# Redesigning a minibinder against a cupin type-2 domain-containing protein

Target, a cupin type-2 domain-containing protein from leotiomyceta: MSVKRSIIASTPLPLLPGYENRLIRLEFPPGVEGAVHSHPVIGLGYVVSGEHYSQWEGGEMEYYKAGDMFLDRALEKHVHTSNPSKTEPLVIIISYVIKIGEANITAL

Starting binder: DDEELEEMLEGFRERADEIAERYPGDPKVQAQVNDLRDFIDAVLSMAGRMSARQLRKAVKVADRFLAQLR

The predicted pose of the binder on its target:
């Protein structure tokens, strides 16, 4: 129905007080498309299972599948995120270096 | 090919080092550069066990990451 989001690990950075390394798991149920957003910081992503379409404003539609690495770009408009499968969930994990308490997405 | 992609990664690492040297007092830049260097080093260490598709994706990630640094 909607994108499921959870923080599955967070670790304060000892050499950068006030910041953490945050690992987020996203699950897109079959056919789900996420809302348009941006990110305040870079995210290093990995597709655990399933298929993922992603598009940044002004860019081409990008396709990823299980085993692929991808990048969430900072401050750019993420105009499309989706799971194209009608039957299988998409599971991705993303790591951010981010200020404790700061949201990893900004709704647009 | 794989050799060309690995050479690109090594070049990206050198560029990341230059950025860190240019902003020595910016702890956010230092953390981000460390993440990129660690990512590149990990990819290089695994390159022989990665498919060409995976390596190309990893190279694109590193390139885009580098472009986002100050």
């Amino acid at each position: 129905m909607s994108v499921k989001r959870s923080i599955i690990a967070s670790t304060p950075l000892p050499l950068l007080p006030g910041y953490e390394n945050r690992l987020i798991r996203l699950e897109f149920p079959p056919g789900v498309e996420g809302a348009v957003h941006s990110h305040p910081v870079i995210g290093l992503g990995y597709v655990v299972s399933g298929e993922h379409y992603s598009q940044w404003e002004g860019g081409e539609m990008e396709y990823y599948k299980a085993g692929d690495m991808f990048l969430d770009r900072a401050l750019e408009k993420h105009v499309h995120t989706s799971n194209p499968s009608k039957t299988e969930p998409l599971v991705i994990i993303i790591s951010y270096v981010i200020k404790i308490g700061e949201a990893n997405i900004t709704a647009l | 090919d794989d050799e060309e992609l690995e050479e690109m990664l090594e070049g990206f690492r050198e560029r990341a080092d230059e950025i860190a040297e240019r902003y020595p007092g910016d702890p956010k830049v230092q953390a981000q550069v460390n993440d990129l260097r660690d990512f590149i080093d990990a990819v290089l260490s695994m390159a022989g066990r990665m498919s060409a598709r995976q390596l190309r994706k990893a190279v694109k990630v590193a390139d885009r990451f580098l472009a986002q640094l100050r």

All structures and outcomes here come from computer prediction, not measurement, and real binding may differ.

## Step 1: A58S

The binder's Ala58, on helix 3, grazes the target's Met69. The interface after A58S is predicted to be less stable, so the starting design remains the incumbent, the best so far. The variant cannot be placed reliably on the target. A hydroxyl may be unwelcome beside a nonpolar methionine, but so faint a contact explains little.

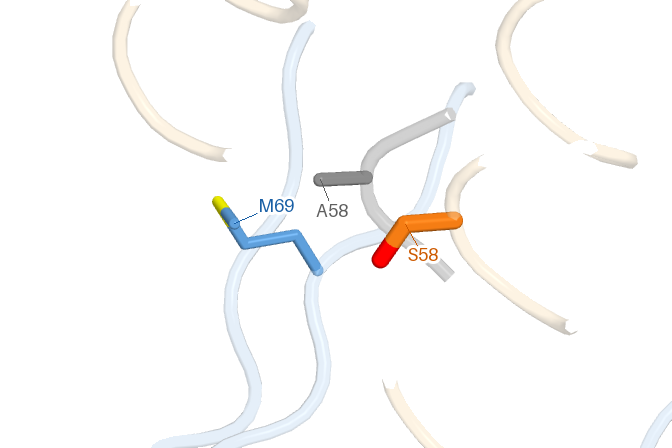
A58S beside target Met69, with the old side chain gray, the new one orange and target residues blue. These views use one predicted model apiece and draw its polar contacts as dashes; the text counts only contacts that most of the models share.

## Step 2: R53Y

Arg53, on the binder's helix 3, makes a salt bridge to target Asp68 and lies against the like-charged target Lys65. The R53Y mutation compromises predicted affinity and is dropped. No clear binding mode emerges. Tyrosine removes the repulsion but also the salt bridge, which may matter more in this design.

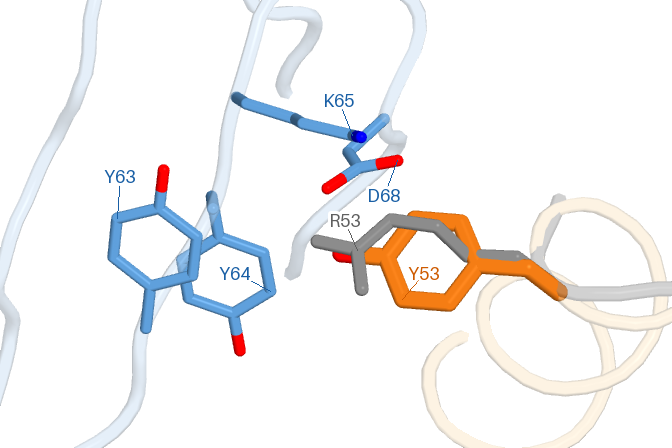
R53Y laid onto the earlier design's pose, with target Tyr63, Tyr64, Lys65 and Asp68.

## Step 3: I19V + Q54K + F65Y

In the binder, Ile19 on helix 1 makes no lasting contact with the target. On helix 3, Gln54 hydrogen-bonds to the backbone of target Gly67, and Phe65 rests on target Ile42, Leu44 and Leu71.

Predicted binding improves greatly, and this variant becomes the incumbent. Binder Val19 remains uninvolved, Lys54 leans on target Gly67, and Tyr65 covers the same hydrophobic patch as phenylalanine did. Elsewhere, binder Asp35 reaches target Val97, while binder Arg64 stops resting against target Arg73. These modest shifts do not explain so large a gain, and no single swap can be credited.

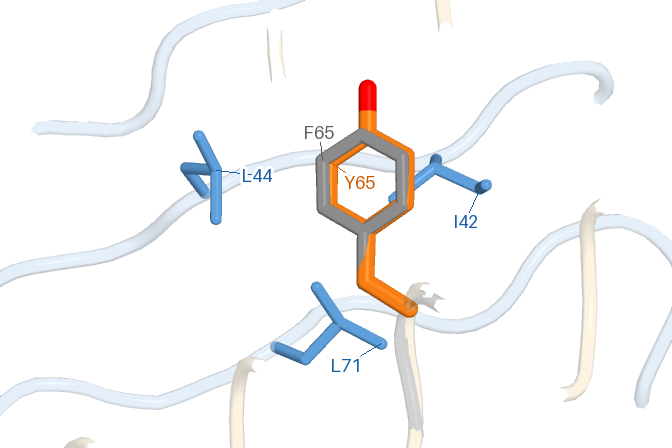
F65Y with target Ile42, Leu44 and Leu71.

## Step 4: R64Y + Y65V

Binder Arg64 pairs with target Glu62 and sits near the like-charged target Arg73, while binder Tyr65 covers target Ile42, Leu44 and Leu71. Upon R64Y + Y65V, the complex is expected to form far less readily, and the incumbent stands. The variant's position is uncertain. It gives up both a charge pair and a broad ring that valine is probably too short to replace, and either loss could be responsible.

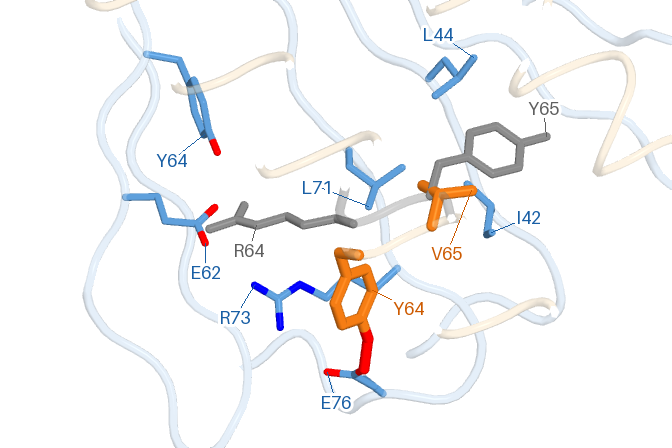
R64Y + Y65V near target Ile42, Leu44, Glu62 and Leu71.

## Step 5: K28W

Lys28, on the binder's helix 2, lies against target Tyr19. The computed result for K28W is tighter binding, making it the new incumbent. Tryptophan keeps the Tyr19 contact and also reaches target Leu16, Val41 and Val97. This largely nonpolar surface probably suits an uncharged, hydrophobic side chain better than lysine.

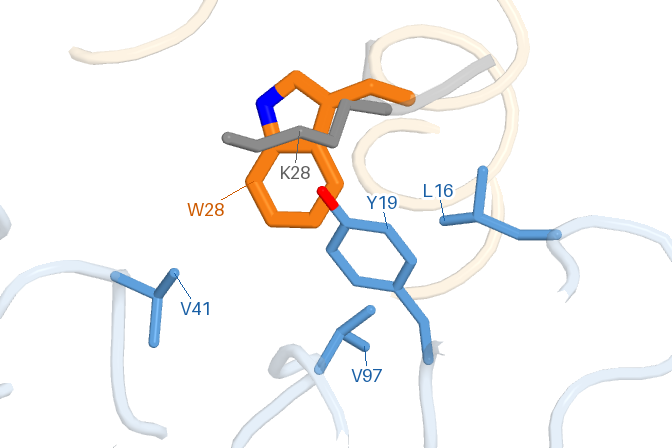
K28W with target Leu16, Tyr19, Val41 and Val97.

## Step 6: V61W

Val61, on the binder's helix 3, nestles against the target strand bearing Met69, Phe70 and Leu71. The modelled interface after V61W is much less stable, and valine stays. The variant finds no convincing fit. Where a helix lies close to a strand, there is probably no room for tryptophan's double ring.

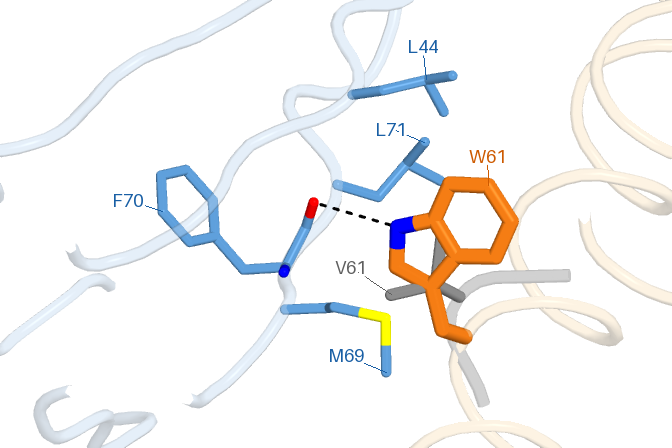
V61W with target Leu44, Met69, Phe70 and Leu71.

## Step 7: D35N

Asp35, on the binder's helix 2, touches target Val97. The D35N mutation boosts predicted affinity and joins the incumbent. Asn35 keeps that contact and hydrogen-bonds to target Asn21 and Ser95. Asparagine is about the size of aspartate, but it is neutral and can donate hydrogen bonds, so it is probably easier to bury here.

Binder Ala31 and Gln32 now also meet target Val97, and binder Leu36 meets target Leu44. Binder Trp28 leaves target Val41, and binder Arg53 leaves target Lys65 and Asp68, so its salt bridge appears dispensable in this design.

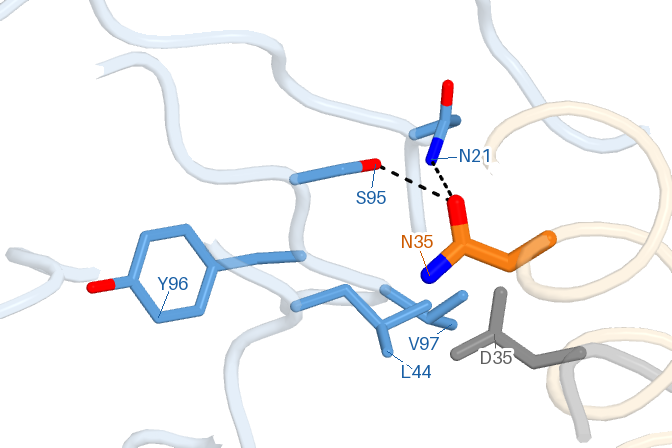
D35N with target Asn21, Ser95 and Val97.

## Step 8: W28L + L36G

On the binder's helix 2, Trp28 spans target Leu16, Tyr19 and Val97, and Leu36 rests on target Leu44. Predicted binding improves, and both swaps enter the incumbent.

Leu28 retains only target Leu16, Gly36 just brushes target Leu44, and binder Lys54 loses a hydrogen bond to the backbone of target Ala66. Lost contacts do not account for a gain. Smaller side chains might let the helix settle closer, but the two effects cannot be separated.

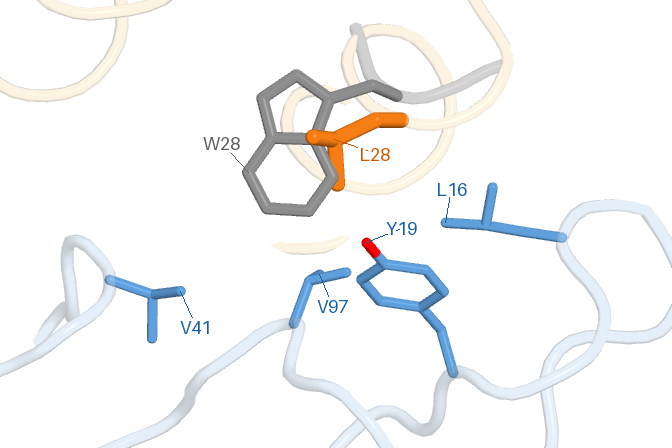
W28L with target Leu16, Tyr19, Val41 and Val97.

## Step 9: K57R + V61G

Binder Lys57 forms a salt bridge with target Asp68, and binder Val61 contacts target Met69, Phe70 and Leu71. Upon K57R + V61G, the complex is predicted to form much less readily, so neither swap is kept. No dependable arrangement is found. Arginine preserves the charge, whereas glycine removes a hydrophobic side chain and tends to loosen helices. That makes V61G the likelier cause, though it is not tested alone.

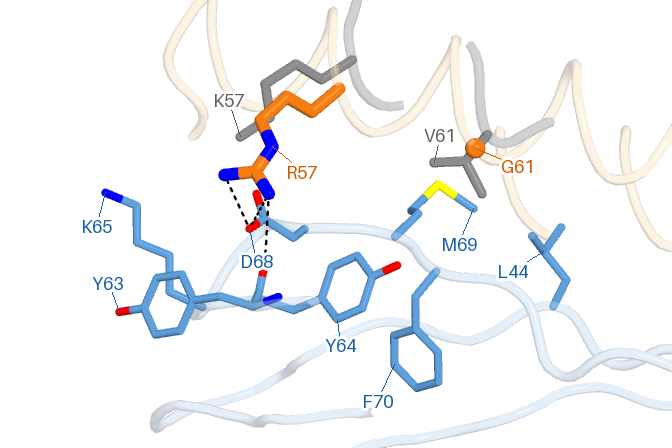
K57R + V61G near target Asp68, Met69 and Phe70.

## Step 10: M8L + P24A + A58S

The binder's Met8, on helix 1, and Pro24, in a loop, have no persistent contact with the target. Its Ala58 now sits against target Met69. Weaker binding is computed for this trio, leaving the incumbent in place.

Ser58 still meets Met69, and the other two positions remain uninvolved. Binder Met50 reaches target Gly67, and binder Lys54 bonds to target Asp68 and the Ala66 backbone, but binder Phe39 and Met46 both lose target Ile93. The swaps may indirectly shift the binder, trading away useful hydrophobic contact.

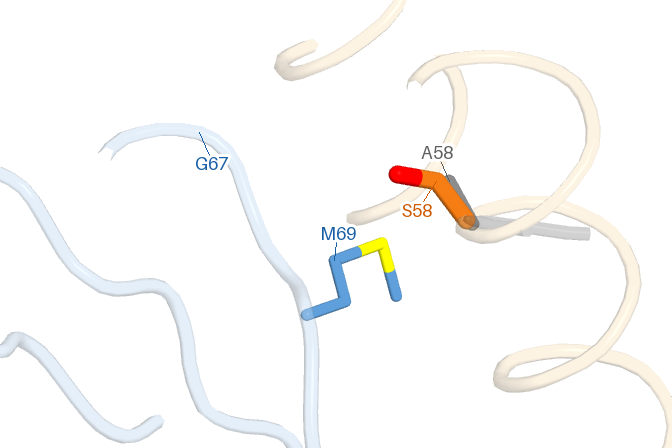
A58S with target Gly67 and Met69.

## Step 11: A31V + F39G

On the binder's helix 2, Ala31 touches target Val97, and Phe39 lies among the target's strand residues Leu44, Gly45, Tyr46, Met69, Ile93 and Ser95. The interface after A31V + F39G is predicted to be far less stable, and the pair is discarded. The variant has no well-defined seat on the target. Removing the ring probably leaves a large cavity, although valine could also crowd Val97.

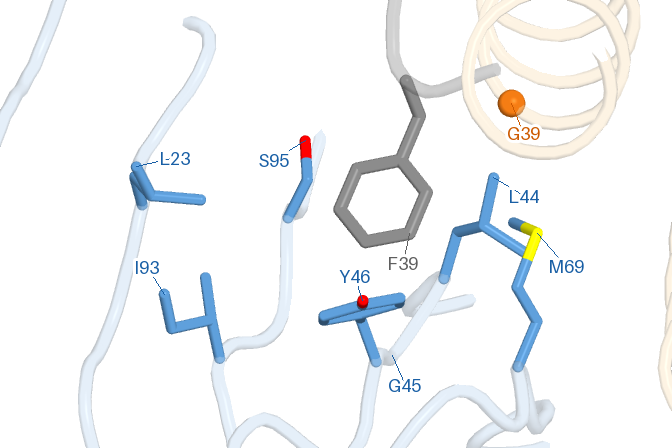
F39G with target Leu44, Gly45, Tyr46, Met69, Ile93 and Ser95.

## Step 12: F39V + Y65F + Q68I

Binder Phe39 fills that same site on the strands, binder Tyr65 covers target Ile42, Leu44 and Leu71, and binder Gln68 touches target Ile42. Together these mutations severely compromise predicted affinity, and the incumbent holds. How the variant would dock is unclear. Earlier designs accommodate Phe65, so suspicion falls mainly on Val39, which is hydrophobic but much smaller than phenylalanine. The other swaps may still contribute.

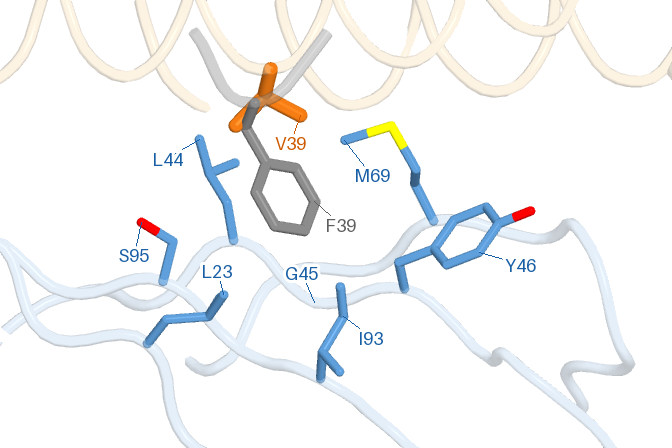
F39V with target Leu44, Tyr46, Met69 and Ile93.

## Step 13: A58S

Binder Ala58, against target Met69, is now swapped alone in the current incumbent. Predicted binding remains comparable, and alanine is retained. Ser58 keeps the Met69 contact, while binder Lys54 gains contact with target Gly67 and a salt bridge to target Asp68.

The same swap is unfavorable in step 1, so its effect seems to depend on the surrounding design. This also suggests that the loss in step 10 involves M8L or P24A, alone or in combination with serine.

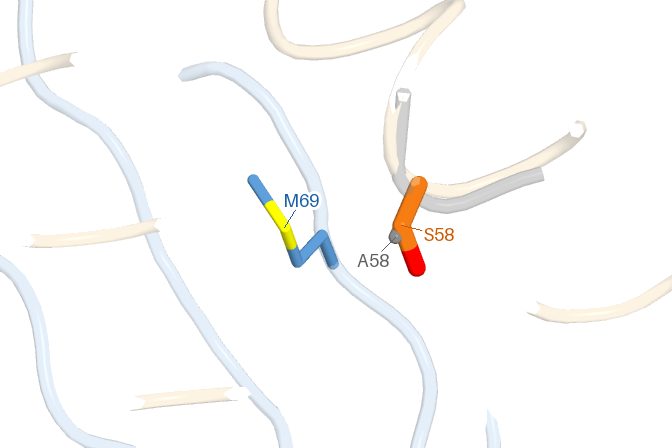
A58S beside target Met69.

## Step 14: F39Y

Binder Phe39 is ringed by target Leu44, Gly45, Tyr46, Met69, Ile93 and Ser95. Upon F39Y, the complex is expected to form far less readily, so phenylalanine stays. The prediction settles on no trustworthy orientation. Since the only addition is a hydroxyl, the site probably lacks either the space or a hydrogen-bond partner for it. With steps 11 and 12, this points to a close fit around phenylalanine.

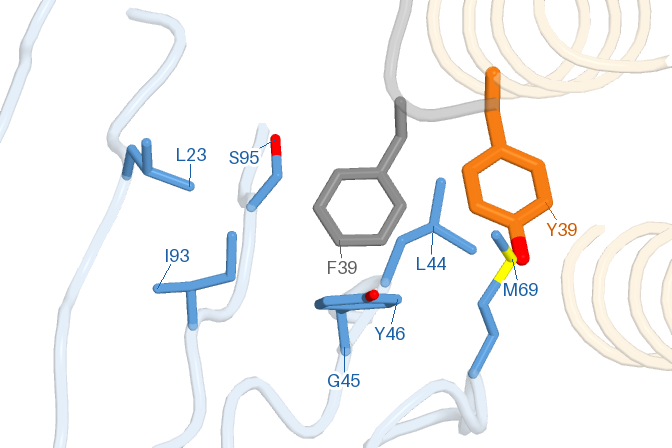
F39Y with target Leu44, Gly45, Tyr46, Met69, Ile93 and Ser95.

## Step 15: L28R

Binder Leu28 rests against Leu16 in a target loop. Much weaker binding is computed for L28R, and the swap is rejected. Arg28 touches both target Leu16 and Tyr19, and binder Lys54 regains its hydrogen bond to the target's Ala66 backbone. Added contacts need not be favorable ones: arginine probably pays to hold its charge against a nonpolar surface, consistent with the gain on replacing lysine in step 5.

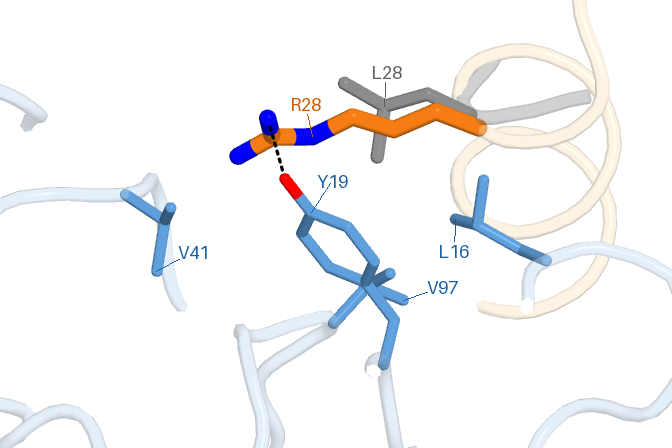
L28R with target Leu16, Tyr19, Val41 and Val97.

## Step 16: I40V + V43I + A62T

On the binder's helix 2, Ile40 contacts target Met69, and Val43 contacts target Tyr46 and Met69. Binder Ala62, on helix 3, lightly touches target Leu44 and Met69. The modelled interface after these swaps is much less stable, and the incumbent is unchanged.

Binder Val40 and Thr62 only skim Met69, and Ile43 keeps Tyr46 alone. Binder Met46 loses target Tyr46, although binder Lys54 gains contacts with target Ala66, Gly67 and Asp68. Disturbed packing around Met69 and Tyr46 probably outweighs those additions, but the blame cannot be divided among the swaps.

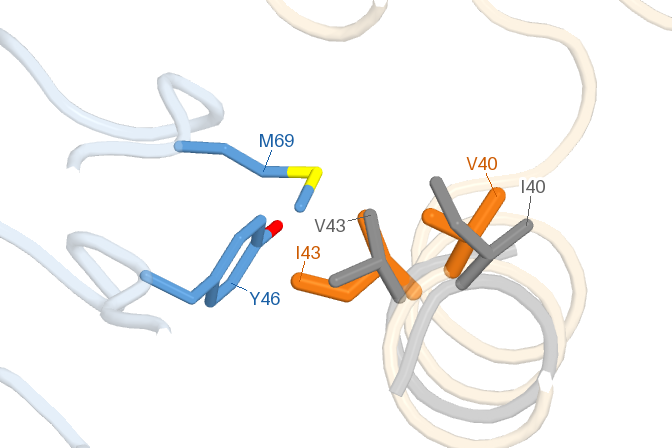
V43I + I40V with target Tyr46 and Met69.

## Step 17: Q68A

Gln68, near the end of the binder's helix 3, leans on target Ile42. The Q68A mutation is predicted to spare affinity, and the incumbent keeps glutamine. Ala68 makes only glancing contact with Ile42, which suggests that the longer side chain contributes little.

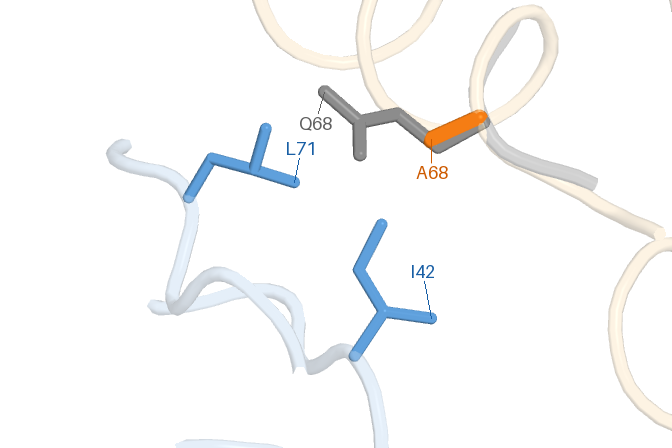
Q68A with target Ile42 and Leu71.

## The resulting design

The best design overall is the incumbent from step 8, carrying I19V + K28L + D35N + L36G + Q54K + F65Y. Its interface is modelled with confidence, and its predicted binding is far better than the starting design's.

Final binder: DDEELEEMLEGFRERADEVAERYPGDPLVQAQVNNGRDFIDAVLSMAGRMSARKLRKAVKVADRYLAQLR

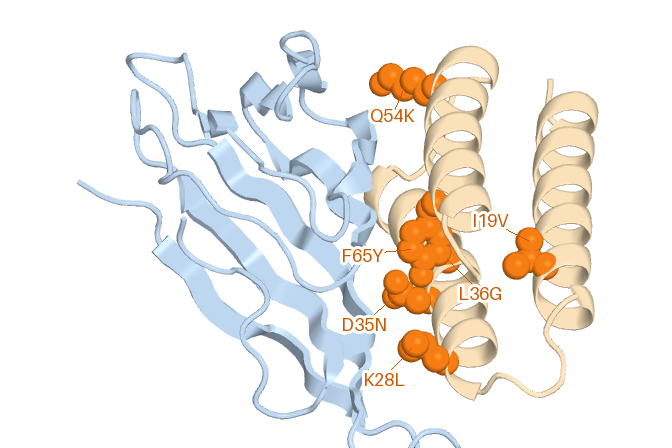
The whole final complex, with the target pale blue, the binder pale orange and side chains that differ from the start as orange spheres.

## What this target wants from a binder

The predictions favor closely fitted hydrophobic side chains from helices 2 and 3 against the target's strands. Binder position 39 wants phenylalanine, among target Leu44, Tyr46, Met69 and Ile93, with binder Ile40, Val43 and Met46 completing the packing. Position 61 suits a compact valine against target Met69 to Leu71. Position 65 appears to suit an aromatic ring over target Ile42, Leu44 and Leu71, and position 28 a hydrophobic side chain beside target Leu16.

Among polar contacts, the clearest preference is for neutral asparagine at binder position 35, bonding to target Asn21 and Ser95. Binder Lys57 supplies a salt bridge to target Asp68, though its value is not tested alone. In the final design, binder position 58 tolerates serine and position 68 alanine.

In the binder, the predictions argue against positive charge at 28, aspartate at 35, a hydroxyl at 39 and great bulk at 61. Evidence from combined swaps also discourages shrinking 39, 61 or 65, or reshaping the packing around target Met69. Extra polar contacts from binder Lys54 do not appear to make up for lost hydrophobic fit.